Student: The target is the putative N-acetyltransferase YsnE: MHYTITTATADDTDVAALLVRHMQMMQAESPPESCHVMDPAALVGTGAVLLAARAGDRVLGVGALKPLDAQHGELKSMHTAAEARGKGIAQALVRGLIDMARTKGLHRLSLETGTTRLFAPARALYAAQGFKECPPFGDYHLDPLSVFMTRTI

The starting minibinder is: MTMEDLKKLAIEKAKKFLKENPEIKVLKFETYFYPEGNEITAVVIVKFSSENKGYKPEKTTSKDNVRTIPVIIPLKGGRFLLVVFIAYRFN

Predicted structure:
Amino acid sequence: MHYTITTATADDTDVAALLVRHMQMMQAESPPESCHVMDPAALVGTGAVLLAARAGDRVLGVGALKPLDAQHGELKSMHTAAEARGKGIAQALVRGLIDMARTKGLHRLSLETGTTRLFAPARALYAAQGFKECPPFGDYHLDPLSVFMTRTI
Amino acid sequence: MTMEDLKKLAIEKAKKFLKENPEIKVLKFETYFYPEGNEITAVVIVKFSSENKGYKPEKTTSKDNVRTIPVIIPLKGGRFLLVVFIAYRFN
Repeated sequence: MHYTITTATADDTDVAALLVRHMQMMQAESPPESCHVMDPAALVGTGAVLLAARAGDRVLGVGALKPLDAQHGELKSMHTAAEARGKGIAQALVRGLIDMARTKGLHRLSLETGTTRLFAPARALYAAQGFKECPPFGDYHLDPLSVFMTRTI
Repeated sequence: MTMEDLKKLAIEKAKKFLKENPEIKVLKFETYFYPEGNEITAVVIVKFSSENKGYKPEKTTSKDNVRTIPVIIPLKGGRFLLVVFIAYRFN
């Protein structure tokens, strides 16, 4: 499958559709206090940068980089369409976000993901990209439904 | 309920919003579908412009295994996205 990784915005309707789907899936899988998915509108207001994986005019996946401070960024809103899974697209998005974070002068990336079986592929993906479990960061707190992972870049 | 039925429902929800807000200028109208396991999902997105400062989406509803979630995303320059997310879960 031929795809490209490009910057994206919530202004792109195809990207927005996938982001809203991701938000609703995460909200359906967690109690409100354990759900940390960011509203797509809030991504616009936080200075987050989005990447999209596209094959032609189809968006196959999205991911966001949200600066936490001058040294540290957070990966958010990582989601791939069902037909794009198993094709290395999520890996390519993570690599693209790491490259973007380096260009912005960040030295650390962190993320929150789930502890349940639904999130096992995500945890494996991040581990393969050099992320390791860590204590909660930023405004996160310990939660039995959350795994926090970090790496230097 | 079929994928086509779900598509029609999503489109009708978006059209209702447009009828209730006749000042809106529609810029783009798109539909997306995500079949996945025991659930099918339709998303209708309307990109629009308006001189109004904000819009309040209708409430999320759930009836007969159909969940309907309207979302408003404000953009720059007086533009907005209406996102109507409708999911149907098989039993």

All structures and binding effects here are computed predictions, with nothing measured at the bench.

In the first round, does swapping binder lysine 47 to histidine retain, exceed or fall short of the starting design's binding?

Tutor: It is predicted to fall far short. Binder Lys47 forms a salt bridge with target Asp11 and hydrogen-bonds to its backbone. Shorter, mostly neutral histidine probably cannot stand in, and no reliable binding position emerges. The start remains our reference, the best design so far.

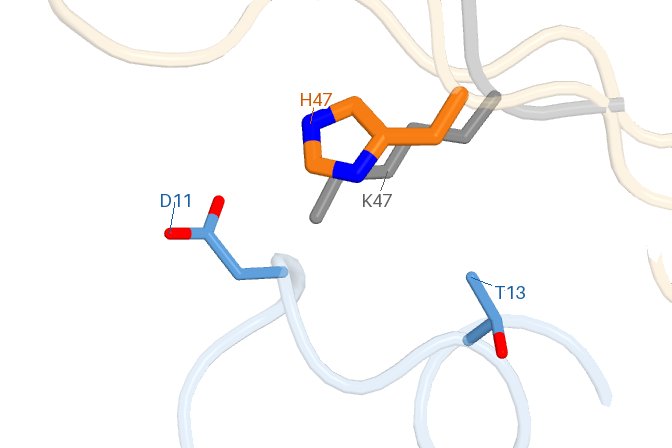
Lysine 47 to histidine, with the old side chain gray, the new one orange, and target Asp11 and Thr13 blue. Here and below, any dashes link polar atoms that lie close in one sampled model; the text counts only contacts that most of the models share.

Student: Can I order isoleucine 45 to lysine with arginine 67 to aspartate without losing binding?

Tutor: No, predicted binding drops sharply, with no dependable pose. Binder Ile45 rests against target Thr13, Ala16 and Ala17, while binder Arg67 only grazes target Gln24. A charge in that snug patch may be the trouble, but the swaps aren't separated.

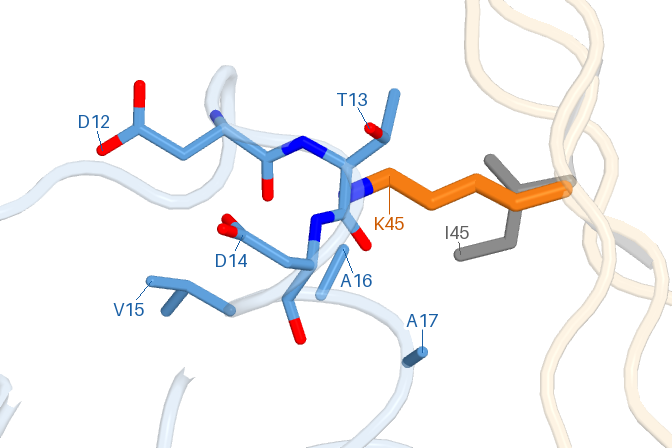
Isoleucine 45 to lysine, overlaid on the reference pose beside target Thr13, Ala16 and Ala17.

Student: Does proline 74 to methionine leave binding unchanged?

Tutor: No, modelled binding goes down and the binder's placement becomes uncertain. Binder Pro74 hardly reaches target Ala41, so contacts don't explain this. Perhaps its rigid ring shapes the strand.

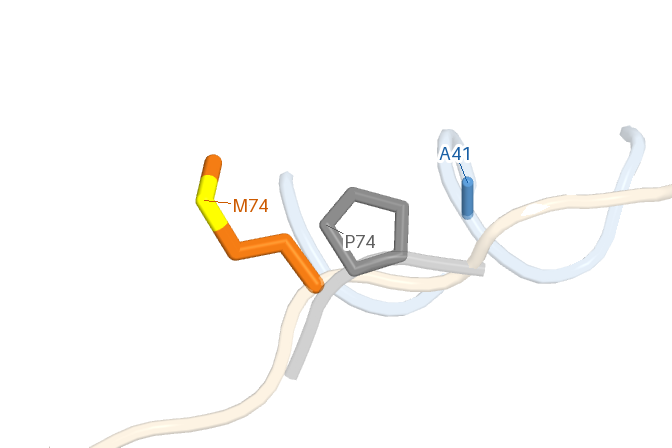
Proline 74 to methionine, near target Ala41.

Student: Does threonine 41 to alanine with isoleucine 45 to valine enhance binding?

Tutor: Yes, it is predicted to, and this becomes the reference. Binder position 41 has no stable contact either way. The smaller Val45 keeps target Thr13 and Ala17 but releases Ala16, and binder Leu81 now meets target Asp11. Less bulk may let the sheet settle better, though neither swap can be credited alone.

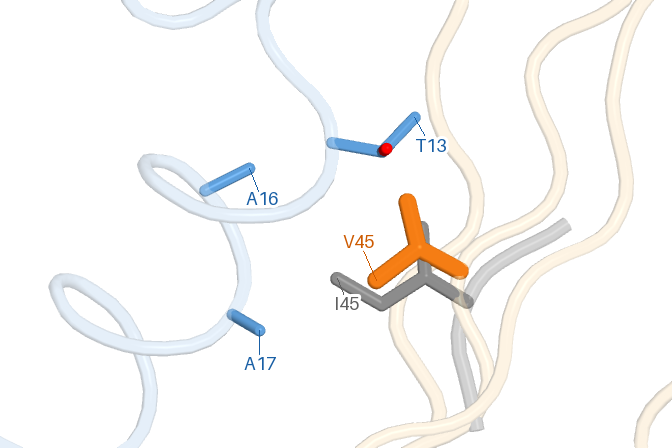
Isoleucine 45 to valine, with target Thr13, Ala16 and Ala17.

Student: How does valine 71 to arginine with isoleucine 72 to threonine compare with the reference?

Tutor: It retains about the same computed binding, so the reference stays. Binder position 71 trades target Val20 for Met23 and a salt bridge with Asp39. Binder Phe85 also loses target Val20, and position 72 stops brushing target Ala41. Gains and losses may cancel.

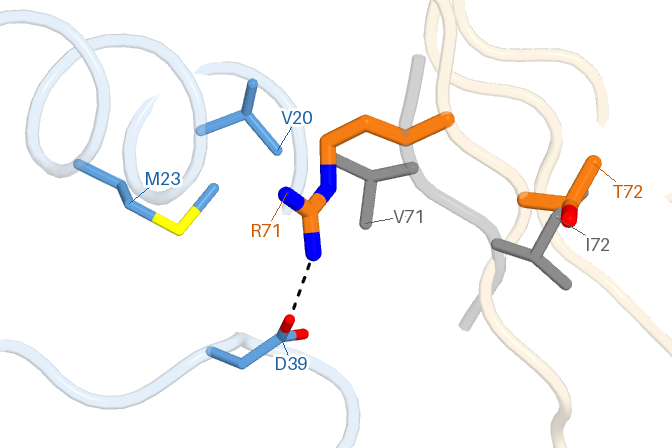
Valine 71 to arginine and isoleucine 72 to threonine, with target Val20, Met23 and Asp39.

Student: Can I make phenylalanine 33 to glutamate and arginine 67 to threonine without sacrificing binding?

Tutor: Yes, binding is expected to improve, and both swaps join the reference. Binder Phe33 has no lasting target contact and Arg67 only a faint one, with target Gln24. Neither replacement engages the target, so contacts leave the gain unexplained.

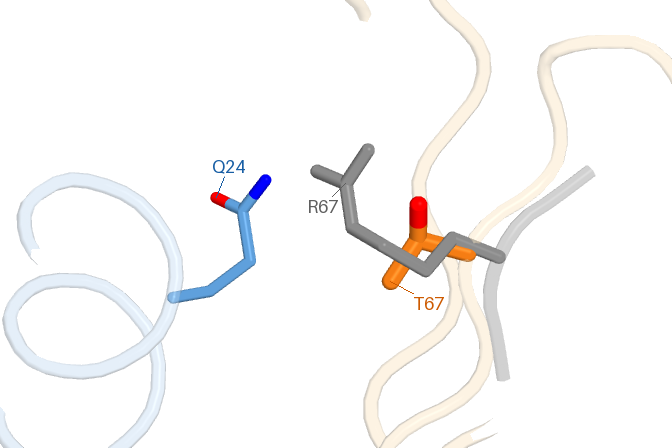
Arginine 67 to threonine, near target Gln24.

Student: Is binding unchanged by lysine 7 to arginine with valine 71 to leucine?

Tutor: Yes, essentially unchanged in the prediction, and neither is kept. Binder position 7, in a helix, stays out of contact. Leu71 lies against target Val20 as valine does, preserving a hydrophobic pairing.

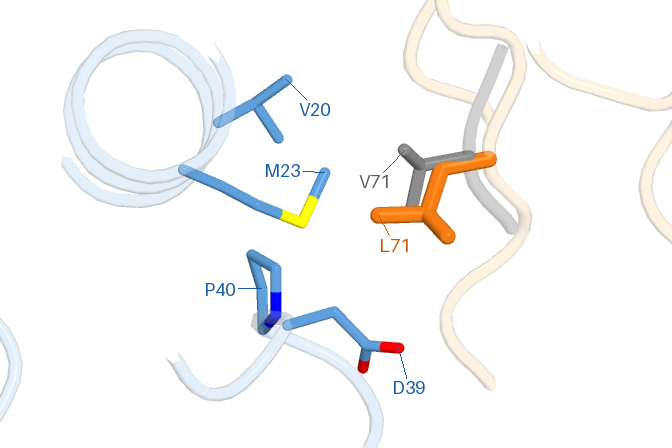
Valine 71 to leucine, with target Val20, Met23, Asp39 and Pro40.

Student: Does lysine 47 to phenylalanine with proline 74 to alanine strengthen binding?

Tutor: No, it greatly reduces predicted binding, leaving no convincing pose. Phenylalanine's side chain cannot supply binder Lys47's charge or its hydrogen bond to the target's Asp11 backbone. Binder Pro74 merely skims target Ala41, yet replacing it alone also hurts, so both swaps may contribute.

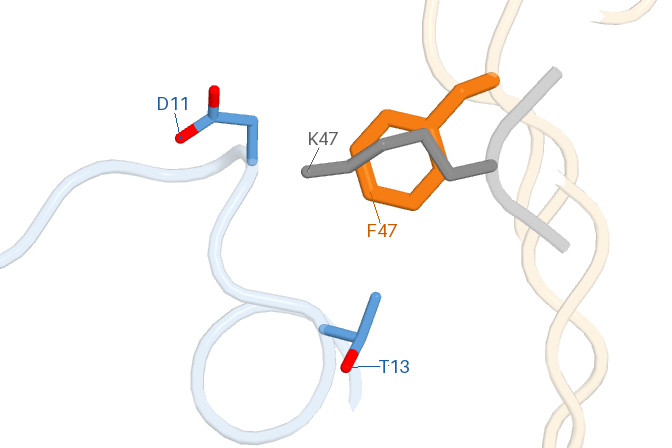
Lysine 47 to phenylalanine, with target Asp11 and Thr13.

Student: Does phenylalanine 85 to leucine match, exceed or trail the reference?

Tutor: Its modelled binding exceeds it, making this the new reference. Binder Leu85 keeps the ring's contacts with target Val20, Arg21 and Gln24, and binder Ala41 now reaches target Arg21. A smaller hydrophobic side chain seems to fit this target helix better.

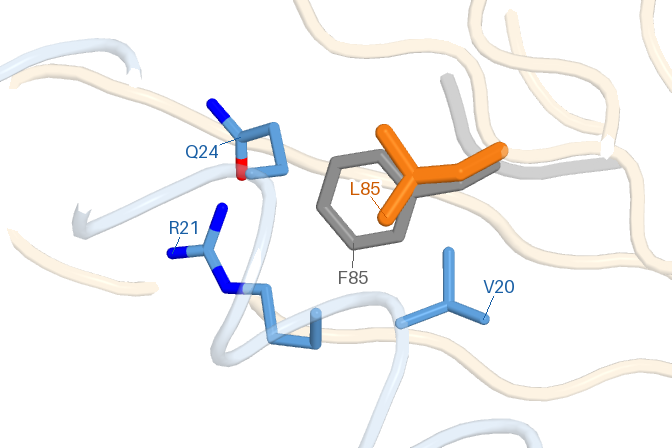
Phenylalanine 85 to leucine, with target Val20, Arg21 and Gln24.

Student: Can I order tyrosine 34 to leucine with alanine 87 to aspartate without worrying?

Tutor: No, expect a large drop in binding. Binder Tyr34 covers target Ala17, Leu18 and Arg21 and hydrogen-bonds to Leu18's backbone, while binder Ala87 grazes target Gln24. Neither replacement holds a contact. Binder Glu36, Glu39 and Ala41 also lose target Arg85, Gln24 and Arg21, respectively. Losing tyrosine's ring and hydroxyl is a plausible cause, but the new charge may share the blame.

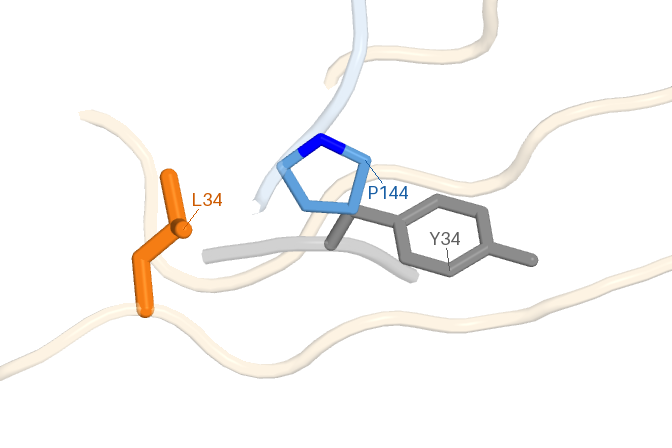
Tyrosine 34 to leucine, with the reference binder overlaid on the variant's pose and target Pro144 drawn.

Student: Does leucine 75 to lysine with leucine 85 to glutamine leave binding as it is?

Tutor: No, computed binding falls steeply, without a trustworthy pose. Binder Leu75 leans on target Asp11, and binder Leu85 on target Val20, Arg21 and Gln24. Polar replacements probably spoil that packing, though this round cannot say which matters more.

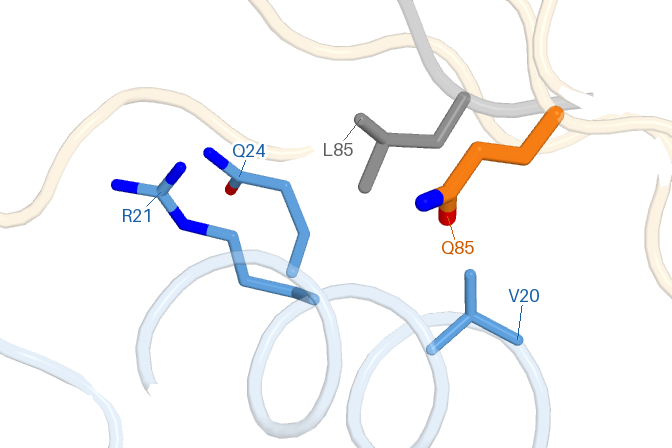
Leucine 85 to glutamine, overlaid on the reference pose beside target Val20, Arg21 and Gln24.

Student: Does glutamate 30 to lysine with valine 84 to isoleucine enhance binding?

Tutor: No, predicted binding is about the same, and the reference stands. Binder position 30 just brushes target Thr13 with either charge, and position 84 makes no steady contact before or after.

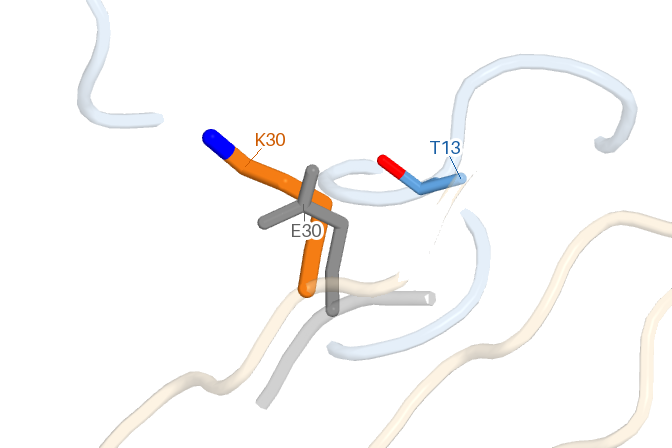
Glutamate 30 to lysine, near target Thr13.

Student: Where does glutamate 30 to glutamine with glutamate 36 to leucine stand against the reference?

Tutor: Its predicted binding falls short. Binder Glu36 forms salt bridges with target Arg21 and Arg85. Leucine keeps contact with target Ala82 and adds Glu83, but forfeits both bridges. That is the likelier cause, since binder position 30 still only grazes target Thr13.

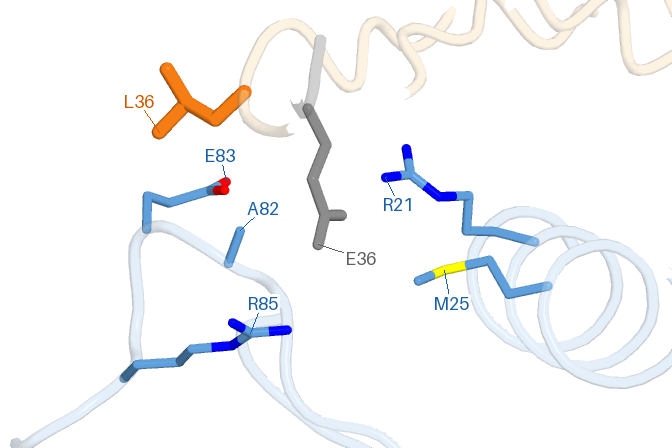
Glutamate 36 to leucine, with target Arg21, Ala82, Glu83 and Arg85.

Student: Can I make isoleucine 69 to methionine and alanine 87 to histidine without losing binding?

Tutor: Yes, binding is expected to hold steady, though neither swap is carried forward. Binder Met69 keeps isoleucine's contact with target Gln24, which His87 meets more fully than alanine does. Perhaps offsetting that, binder Glu39 loses its hydrogen bond to Gln24, and binder Arg89 its salt bridge with target Glu29.

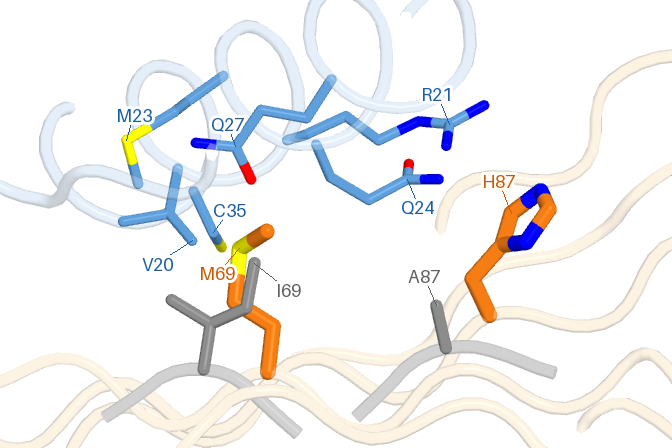
Isoleucine 69 to methionine and alanine 87 to histidine, with target Gln24 and its neighbors.

Student: Does isoleucine 72 to phenylalanine with arginine 79 to lysine leave binding unchanged?

Tutor: Yes, modelled binding is roughly level, and the reference stays. Binder position 72 still skims target Ala41. Lys79 lacks arginine's salt bridge to target Asp11, binder Lys47 loses its packing and backbone hydrogen bond there, and binder Arg89 loses target Glu29. New packing, of binder Glu36 against target Met25 and binder Ile73 against target Pro40, may compensate. Lys47's value therefore probably goes beyond that hydrogen bond.

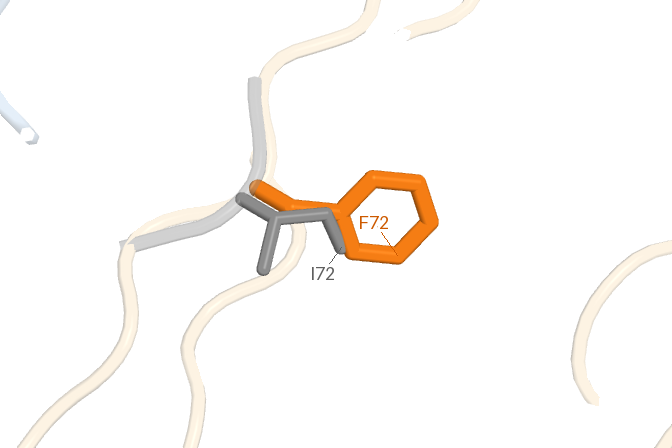
Isoleucine 72 to phenylalanine, with no target residue close enough to draw.

Student: Which design is best overall?

Tutor: The one from round nine, predicted to bind far better than the start. It carries phenylalanine 33 to glutamate, threonine 41 to alanine, isoleucine 45 to valine, arginine 67 to threonine and phenylalanine 85 to leucine.

Its sequence is: MTMEDLKKLAIEKAKKFLKENPEIKVLKFETYEYPEGNEIAAVVVVKFSSENKGYKPEKTTSKDNVTTIPVIIPLKGGRFLLVVLIAYRFN

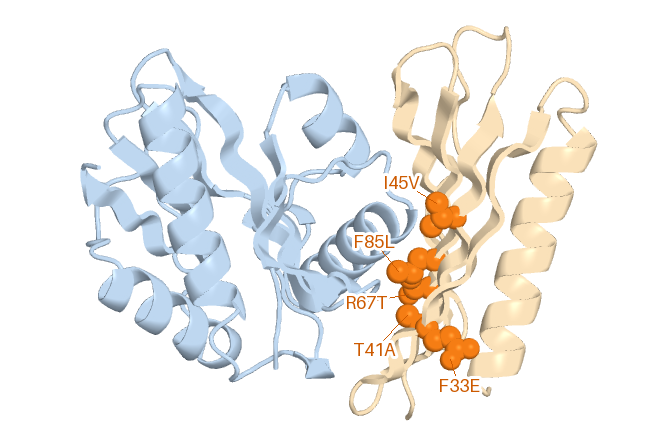
The final complex, with the target pale blue, the binder pale orange, and side chains that differ from the start as orange spheres.

Student: What does this target want from a binder?

Tutor: The predictions favor a sheet that lays compact hydrophobic side chains, binder Val43, Val45, Val83 and Leu85, along the target helix from Thr13 to Gln24. Beside them, binder Tyr32 and Tyr34 supply both packing and hydrogen bonds. Complementary charges flank this patch: binder Glu36 for target Arg21 and Arg85, and binder Lys47 for target Asp11.

They favor keeping binder Pro74 and tolerate some variety at positions 30, 69, 71, 72 and 79. They disfavor replacing Lys47 and, on the less certain evidence of paired swaps, removing Tyr34 or Glu36 or putting polar side chains at 45, 75 or 85.